The target was a SirA-like protein from Bacillales, with the sequence: MSIKKQDQVLVSGSLDVRGESCPYPELYTLDAIKQLESGQILEVIADCPQSFINVPESAEKHGHKVLNTVKNGSTSYFYIQVK

The starting binder was a nanobody, numbered sequentially along its chain: EVQLVESGGGVVQPGRSLRLSCAASGFTLSSYFMHWVRQAPGKGLEWIGYIDRYGETRYNPSLKSLVTISRDDSTNTLYLQMNSLRAEDTAIYYCAKDSEKRFALEDPNAIEYWGKGTLVTVSS

The predicted pose of the binder on its target:
Amino acid sequence: MSIKKQDQVLVSGSLDVRGESCPYPELYTLDAIKQLESGQILEVIADCPQSFINVPESAEKHGHKVLNTVKNGSTSYFYIQVK
Amino acid sequence: EVQLVESGGGVVQPGRSLRLSCAASGFTLSSYFMHWVRQAPGKGLEWIGYIDRYGETRYNPSLKSLVTISRDDSTNTLYLQMNSLRAEDTAIYYCAKDSEKRFALEDPNAIEYWGKGTLVTVSS
Repeated sequence: MSIKKQDQVLVSGSLDVRGESCPYPELYTLDAIKQLESGQILEVIADCPQSFINVPESAEKHGHKVLNTVKNGSTSYFYIQVK
Repeated sequence: EVQLVESGGGVVQPGRSLRLSCAASGFTLSSYFMHWVRQAPGKGLEWIGYIDRYGETRYNPSLKSLVTISRDDSTNTLYLQMNSLRAEDTAIYYCAKDSEKRFALEDPNAIEYWGKGTLVTVSS
């Protein structure tokens, strides 16, 4: 089940890093977070297999909260609340 | 030079449907997040939604059932389909281009490039 368009997770921004190879999805995620305020939610969309692990782990390492991860085929959707 | 020209606005009766167009020039529309935003008389900007470079859409939850965003890459044109229009949908409707290819904020105050808007008046 995709939560992207139907599940109404309110996000403040969306980062589309499909087509990017590691480590760029996690680097771009950290950069996008800097443009958001505490408590705001970032959607990250990635299709690099390592991103399924690396994006949420990097966000948590930097103190952000991963609210949800959804995988649809080769595409992963991460919902990260900025600390 | 980036240019965005909205069209298709006008006076329409409640309950009817309307499709707005946004002709884009100076860039490839499908390479960016493209947004629709509206501003009702006396109100602030209200983000409607966007379409991303893969053709996926995201909508303001309060408007999700009423609107559909699409584009035609061969004519470099963005569309907004609005259904079951109500008086509160009276507004100036803007198409807007995000400056970034990978990142979009759902805050209309963060969007750099805007069309001049097209007025939609929903009135009996």

All structures were modelled, and the effects on binding are predictions that have not been tested by experiment.

The first mutant combined Y50L, T57V and F103N. In the starting design, the initial reference, binder Tyr50 hydrogen-bonded to target Ser14, Thr57 grazed target Lys4 and Lys5, and Phe103 of CDR3 lay against target Gly13, Ser14, Leu15, Ala32, Gln35 and Leu42. The modelled interaction became weaker, and no reliable pose emerged. A polar asparagine probably suited that largely hydrophobic patch poorly, although the three effects could not be separated.

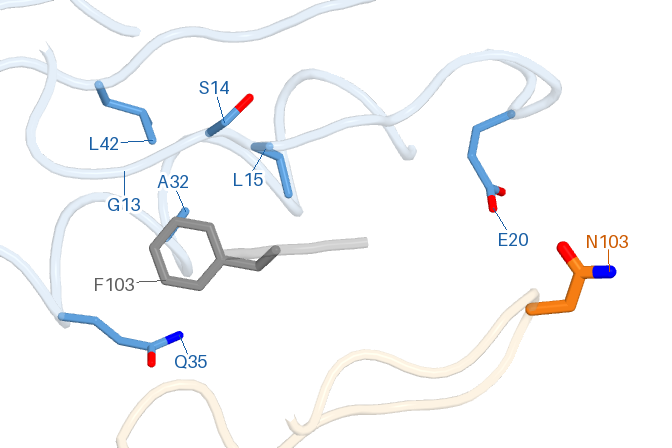
F103N, overlaid on the earlier pose, with the old side chain in gray, the new in orange and target residues including Leu15, Ala32 and Leu42 in blue. Here and below, any dashes link polar atoms that lie close in one sampled model; the text follows the consensus of the predictions, so the two can differ.

D52W, F103Q and L105H were made together. Besides Phe103, they replaced binder Asp52, which paired with target Arg18 but sat near the like-charged Asp16, and Leu105, which brushed target Ser12, Gly13 and Leu36. The result was a weaker modelled interaction with an uncertain binding geometry. Added polarity in CDR3 or the bulk of tryptophan could have been responsible.

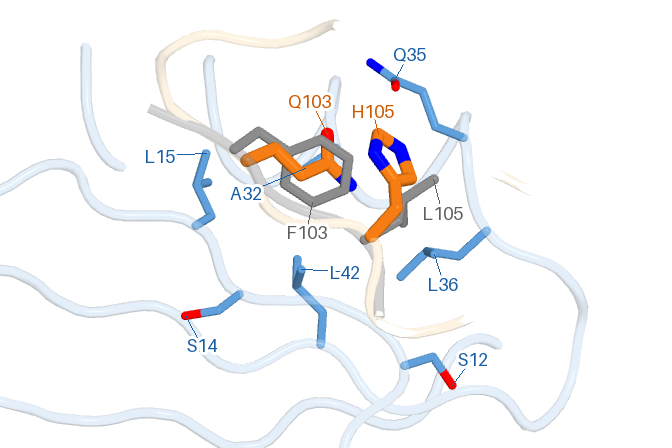
F103Q and L105H beside target Leu15, Ala32, Leu36 and Leu42.

R58Y changed a CDR2 arginine that formed a salt bridge with target Glu43, touched Val11 and lay near Lys5. This weakened the modelled interaction. The mutant could not be placed with confidence, but the lost charge pair was a likely cause.

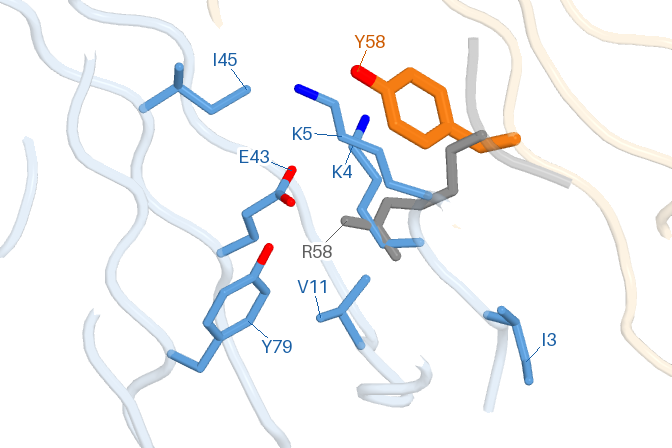
R58Y with target Lys5, Val11 and Glu43.

The next mutant carried R53Q and E106L. Binder Arg53 had paired with target Asp16 and hydrogen-bonded to the Arg18 backbone, while Glu106 had rested on target Val11 and Ser12, sharing a backbone hydrogen bond with the latter. The modelled interaction grew weaker and no clear pose was found. Loss of the arginine's charge may have contributed, though neither substitution was tested alone.

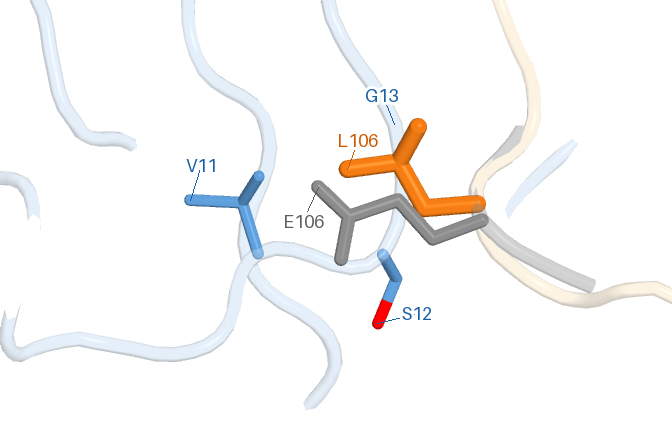
E106L alongside target Val11, Ser12 and Gly13.

R53W and E56Q replaced the binder's salt-bridge partners for target Asp16 and Arg18, respectively. Again the modelled interaction was weaker, without a dependable pose, suggesting that at least one of these charge pairs mattered or that tryptophan fitted badly.

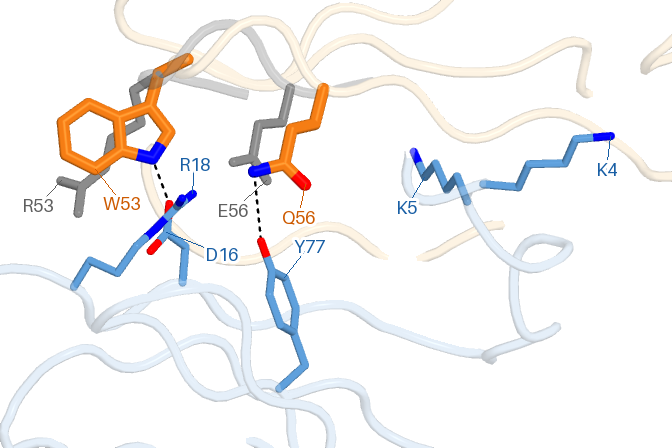
E56Q and R53W with target residues including Asp16 and Arg18.

D52L removed only the binder carboxylate that lay near both Arg18 and Asp16 of the target. The modelled interaction became much stronger, and this mutant became the reference. Leu52 itself made only glancing contact with target Ser14, Asp16, Arg18 and Ile45. However, binder Phe33 now touched target Ser14, Tyr50 hydrogen-bonded to that serine's backbone, and Phe103 reached target Leu36 while leaving Gly13. Relief of the repulsion with Asp16 plausibly outweighed the lost salt bridge. The earlier tryptophan had also removed the charge, but was bulkier and came with other substitutions.

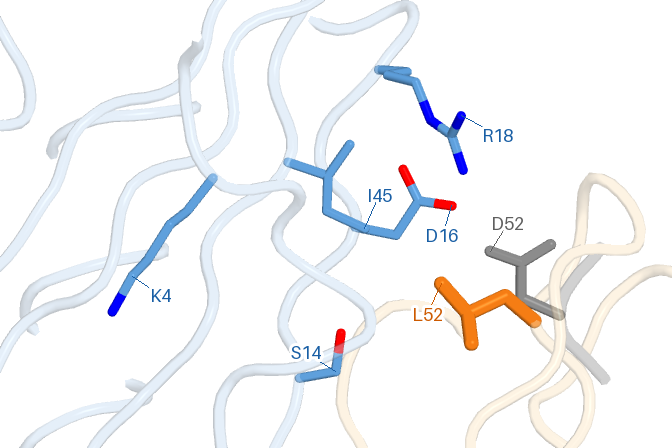
D52L among target Ser14, Asp16, Arg18 and Ile45.

E106P placed proline where the binder's glutamate had touched target Val11 and bonded to the Ser12 backbone. It gave a weaker modelled interaction. Pro106 still rested on Ser12, but the hydrogen bond disappeared, and binder Phe103 and Leu105 lost contact with target Leu36. Proline lacks an amide hydrogen and restricts the main chain, which probably disrupted the backbone pairing.

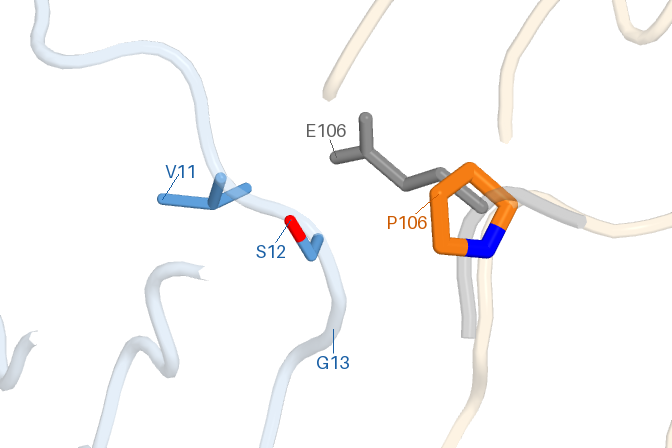
E106P next to target Val11, Ser12 and Gly13.

E106V exchanged the same glutamate, beside target Val11 and Ser12, for valine. The modelled interaction strengthened, and the substitution was carried forward. Val106 lost the Val11 contact but kept both the packing and the backbone hydrogen bond with Ser12. Its β-branched side chain may have favoured the extended conformation that such pairing requires.

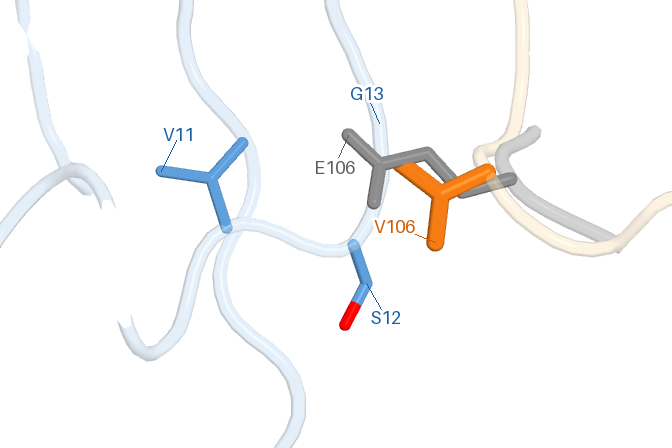
E106V next to target Val11, Ser12 and Gly13.

V106P was then combined with E112A, replacing the valine bonded to target Ser12 and a glutamate with no persistent target contact. Relative to the new reference, the modelled interaction was weaker. Ala112 remained off the interface, whereas Pro106 again lacked the hydrogen bond and binder Phe103 lost target Leu36, making proline the likelier cause.

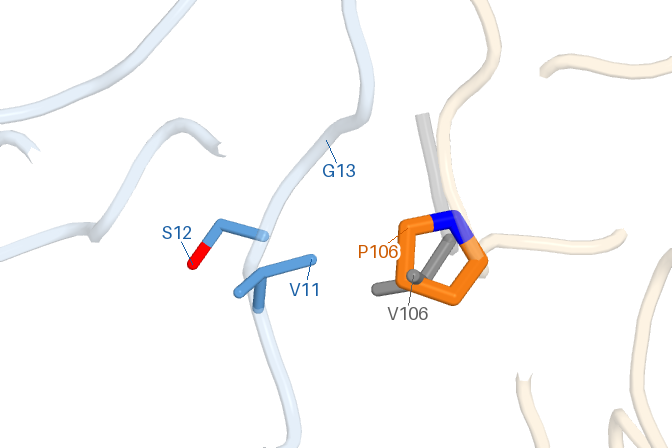
V106P with target Val11, Ser12 and Gly13.

Another mutant brought together Y54R, K101P and F103L. Binder Tyr54 had lain against target Asp16 and Arg18, Lys101 had no regular partner, and Phe103 had covered the patch around target Leu15 and Ala32. A stronger modelled interaction resulted, and all three entered the reference. Leu103 kept only the Leu15 and Ala32 contacts, Arg54 packed against target Arg18 despite their like charges, and Pro101 stayed clear of the target; binder Tyr50 also gained target Gly13. Leucine may have fitted more comfortably, or proline may have stiffened CDR3, but the contacts did not clearly explain the gain.

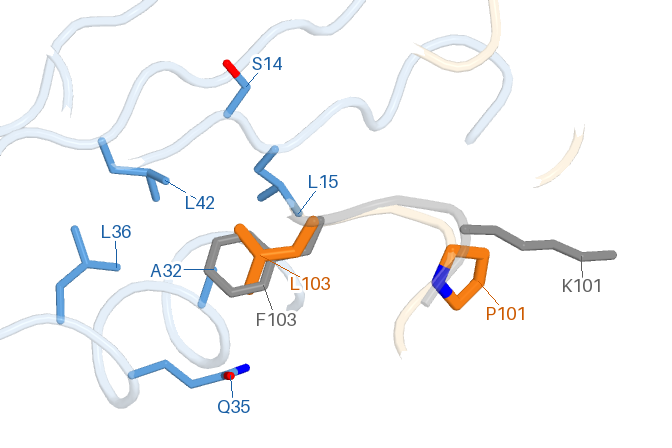
F103L and K101P with target residues including Leu15, Ala32 and Leu42.

R102N shortened a CDR3 residue that formed a salt bridge with target Glu20, leaned on Tyr28 and made a backbone hydrogen bond with Asp16. The modelled interaction weakened. Asn102 retained the backbone bond and touched target Leu15, but apparently lacked the length and charge to engage Tyr28 and Glu20.

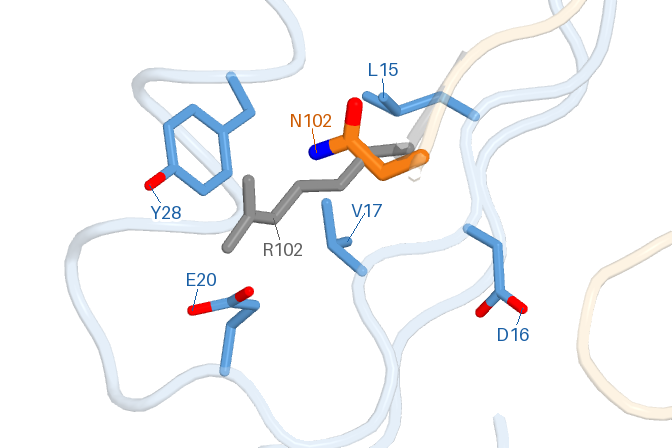
R102N near target Leu15, Asp16, Glu20 and Tyr28.

S31D, L103F and V106P altered a serine outside the interface, the leucine on target Leu15 and Ala32, and the valine paired with target Ser12. Here the modelled interaction was much weaker. Asp31 found no partner and Phe103 recovered most of its former contacts, while the Ser12 hydrogen bond and the contact between binder Tyr50 and target Gly13 were lost. Proline probably contributed, although the other substitutions may have deepened the loss.

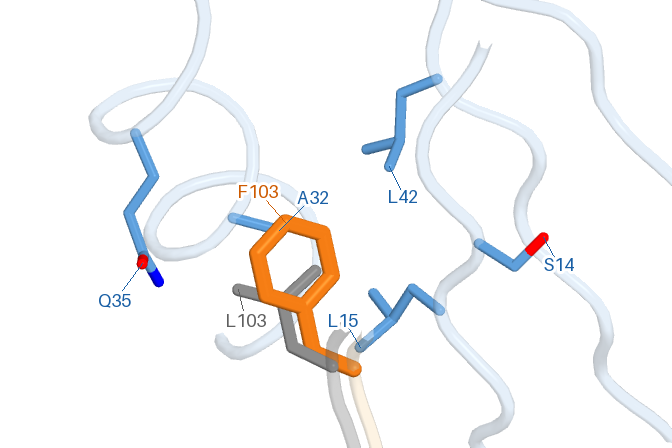
L103F against target Ser14, Leu15, Ala32, Gln35 and Leu42.

R53H and A104S affected binder residues that hydrogen-bonded to the target backbone at Asp16 and Ser14, respectively. Together they greatly weakened the modelled interaction. His53 still touched and hydrogen-bonded to Asp16, and Ser104 kept its backbone bond, but binder Tyr50 lost its packing on target Gly13 and Ser14 and its bond to the Ser14 backbone. Either the shorter, largely neutral histidine or the added hydroxyl may have disturbed the fit along this strand.

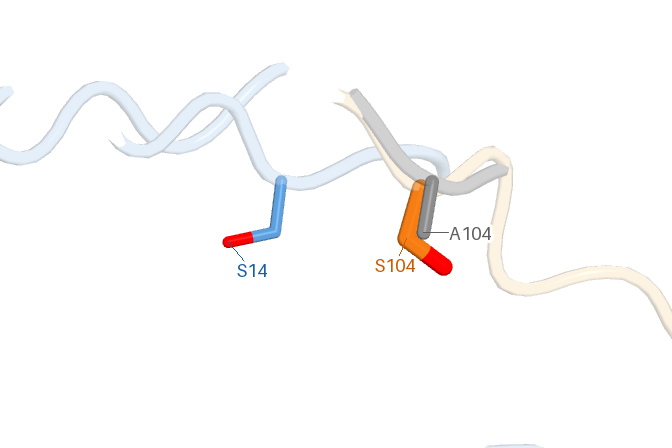
A104S beside target Ser14.

M34L in CDR1 and D98P in CDR3 changed two residues without lasting target contacts. The modelled interaction became stronger, and both were retained in the reference. Neither new residue engaged the target, and the only addition was an approach of binder Lys64 to the like-charged target Lys5. The contacts therefore offered no explanation, though better support of the binding loops was a possibility.

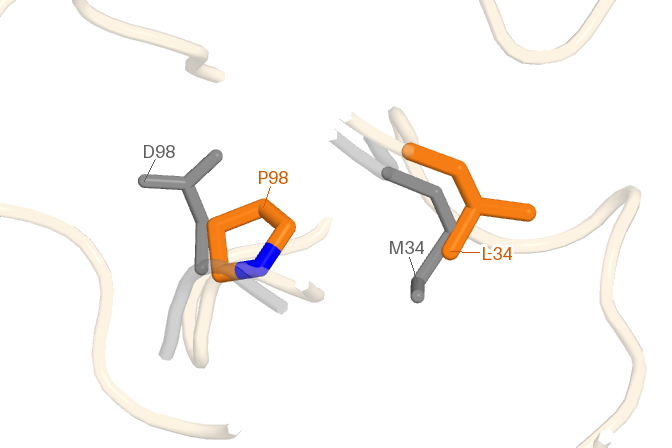
M34L and D98P, with no target residue near enough to be drawn.

L105F enlarged the binder side chain resting on target Leu36. The modelled interaction was essentially unchanged, so leucine was kept. Phe105 reached target Gln35 as well as Leu36, suggesting that this site had room for a ring but gained little from it.

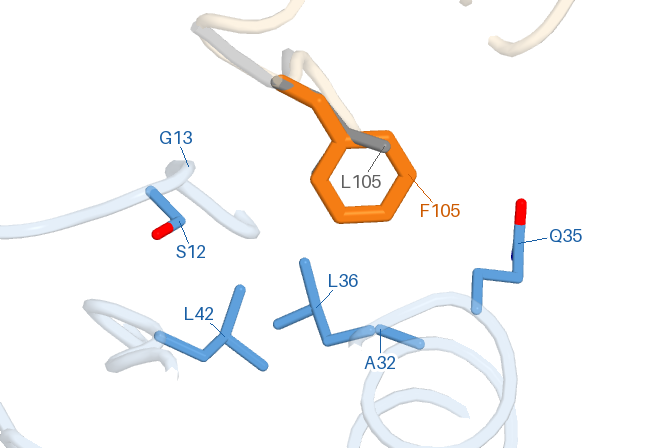
L105F with target residues including Gln35 and Leu36.

L29I and A110S, both at positions without steady target contact, were tested with V106P at the position bonded to target Ser12. The modelled interaction became far weaker. Ile29 and Ser110 remained away from the target, and Pro106 touched Ser12 without the hydrogen bond. This matched the other Pro106 mutants, although the contacts did not account for the size of the loss.

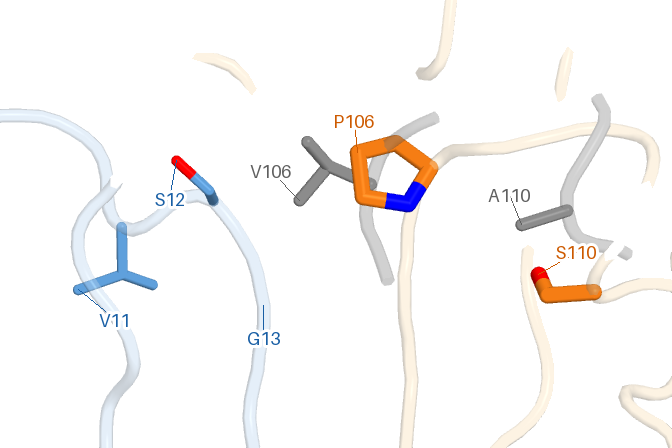
V106P and A110S with target Val11, Ser12 and Gly13.

R58I substituted isoleucine for the binder arginine paired with target Glu43. A weaker modelled interaction followed, with Ile58 only skimming target Val11, Ser14 and Glu43. As neither tyrosine nor isoleucine had made up for arginine, the salt bridge appeared to be this position's main contribution.

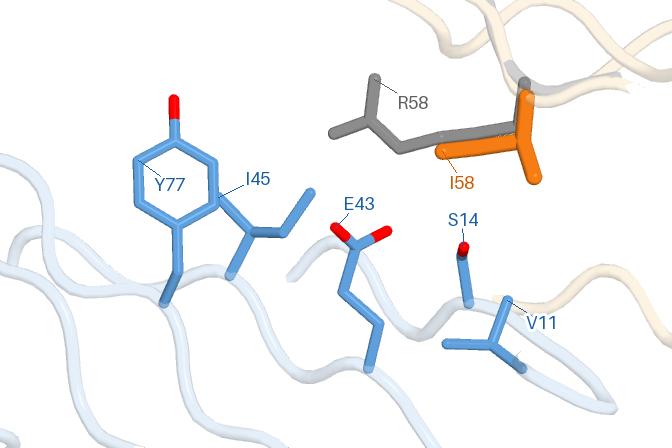
R58I near target Val11, Ser14 and Glu43.

R54P removed the binder arginine that lay against target Arg18. The modelled interaction got weaker, even though a like-charge pair was eliminated. Pro54 made no stable contact, and binder Arg53 lost its hydrogen bond to the target Asp16 backbone and came close to Arg18. Proline probably both sacrificed packing and distorted CDR2.

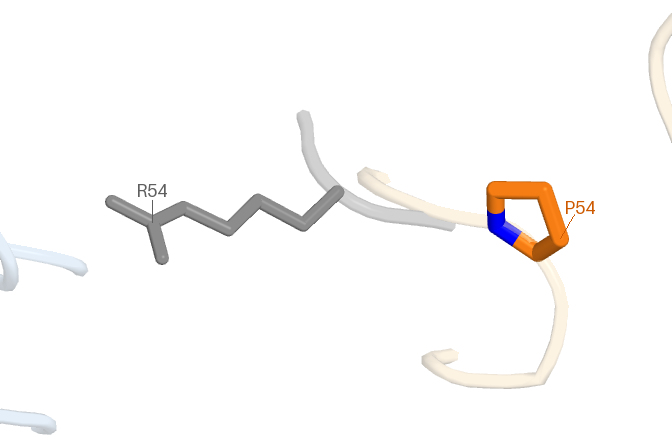
R54P, with the earlier binder overlaid on the new pose and no target residue near enough to be drawn.

R54G and R102G stripped away two binder side chains, one lying on target Arg18 and the other engaging target Glu20 and Tyr28. The modelled interaction weakened sharply. Gly54 scarcely reached Arg18, and Gly102 kept only the backbone bond to target Asp16. As with R102N, that bond seemed insufficient by itself, and the flexibility of two glycines may have added to the cost.

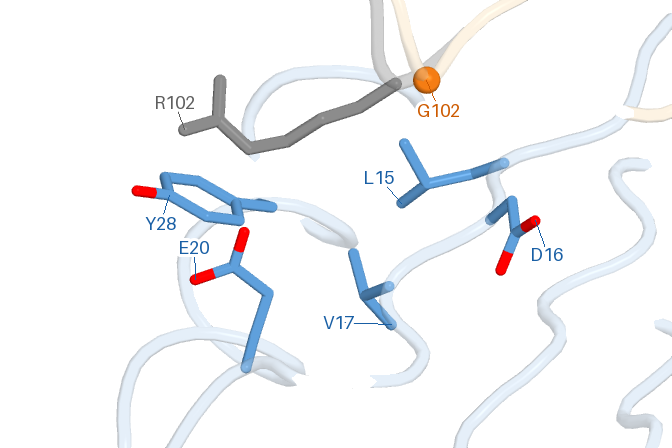
R102G with target residues including Asp16, Glu20 and Tyr28.

The best design overall carried M34L, D52L, Y54R, D98P, K101P, F103L and E106V. Its interface was confidently predicted, and its modelled interaction was much stronger than that of the starting nanobody. Its sequence was: EVQLVESGGGVVQPGRSLRLSCAASGFTLSSYFLHWVRQAPGKGLEWIGYILRRGETRYNPSLKSLVTISRDDSTNTLYLQMNSLRAEDTAIYYCAKPSEPRLALVDPNAIEYWGKGTLVTVSS

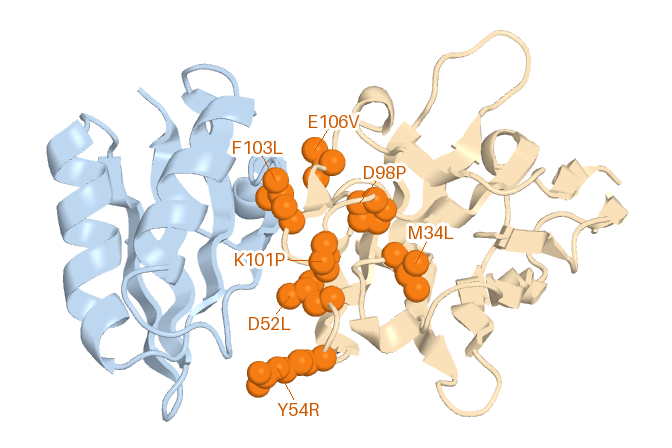
The final complex, with the target in pale blue, the binder in pale orange and side chains that differ from the start as orange spheres.

Taken together, the predictions favoured a binder whose CDR3 backbone paired with target Ser12, Ser14 and Asp16, through Val106, Ala104 and Arg102, respectively. The binder's aromatic Phe33 and Tyr50 flanked the same stretch. Long, positively charged side chains were preferred at position 58, facing target Glu43, and at position 102, facing target Glu20 and Tyr28. Binder Arg53 and Glu56 complemented target Asp16 and Arg18, although their importance was inferred only from combined mutants. Hydrophobic residues at positions 103 and 105 suited target Leu15, Ala32 and Leu36, with leucine sufficient at both.

The largest predicted gain from a single substitution came from an uncharged leucine at position 52, beside target Asp16. The models argued against an acidic residue there, against shortening the salt-bridging arginines and, less certainly, against polar residues at position 103. Proline was accommodated away from the target at positions 98 and 101, but was disfavoured at 54 and 106, where it cost hydrogen bonds to the target backbone.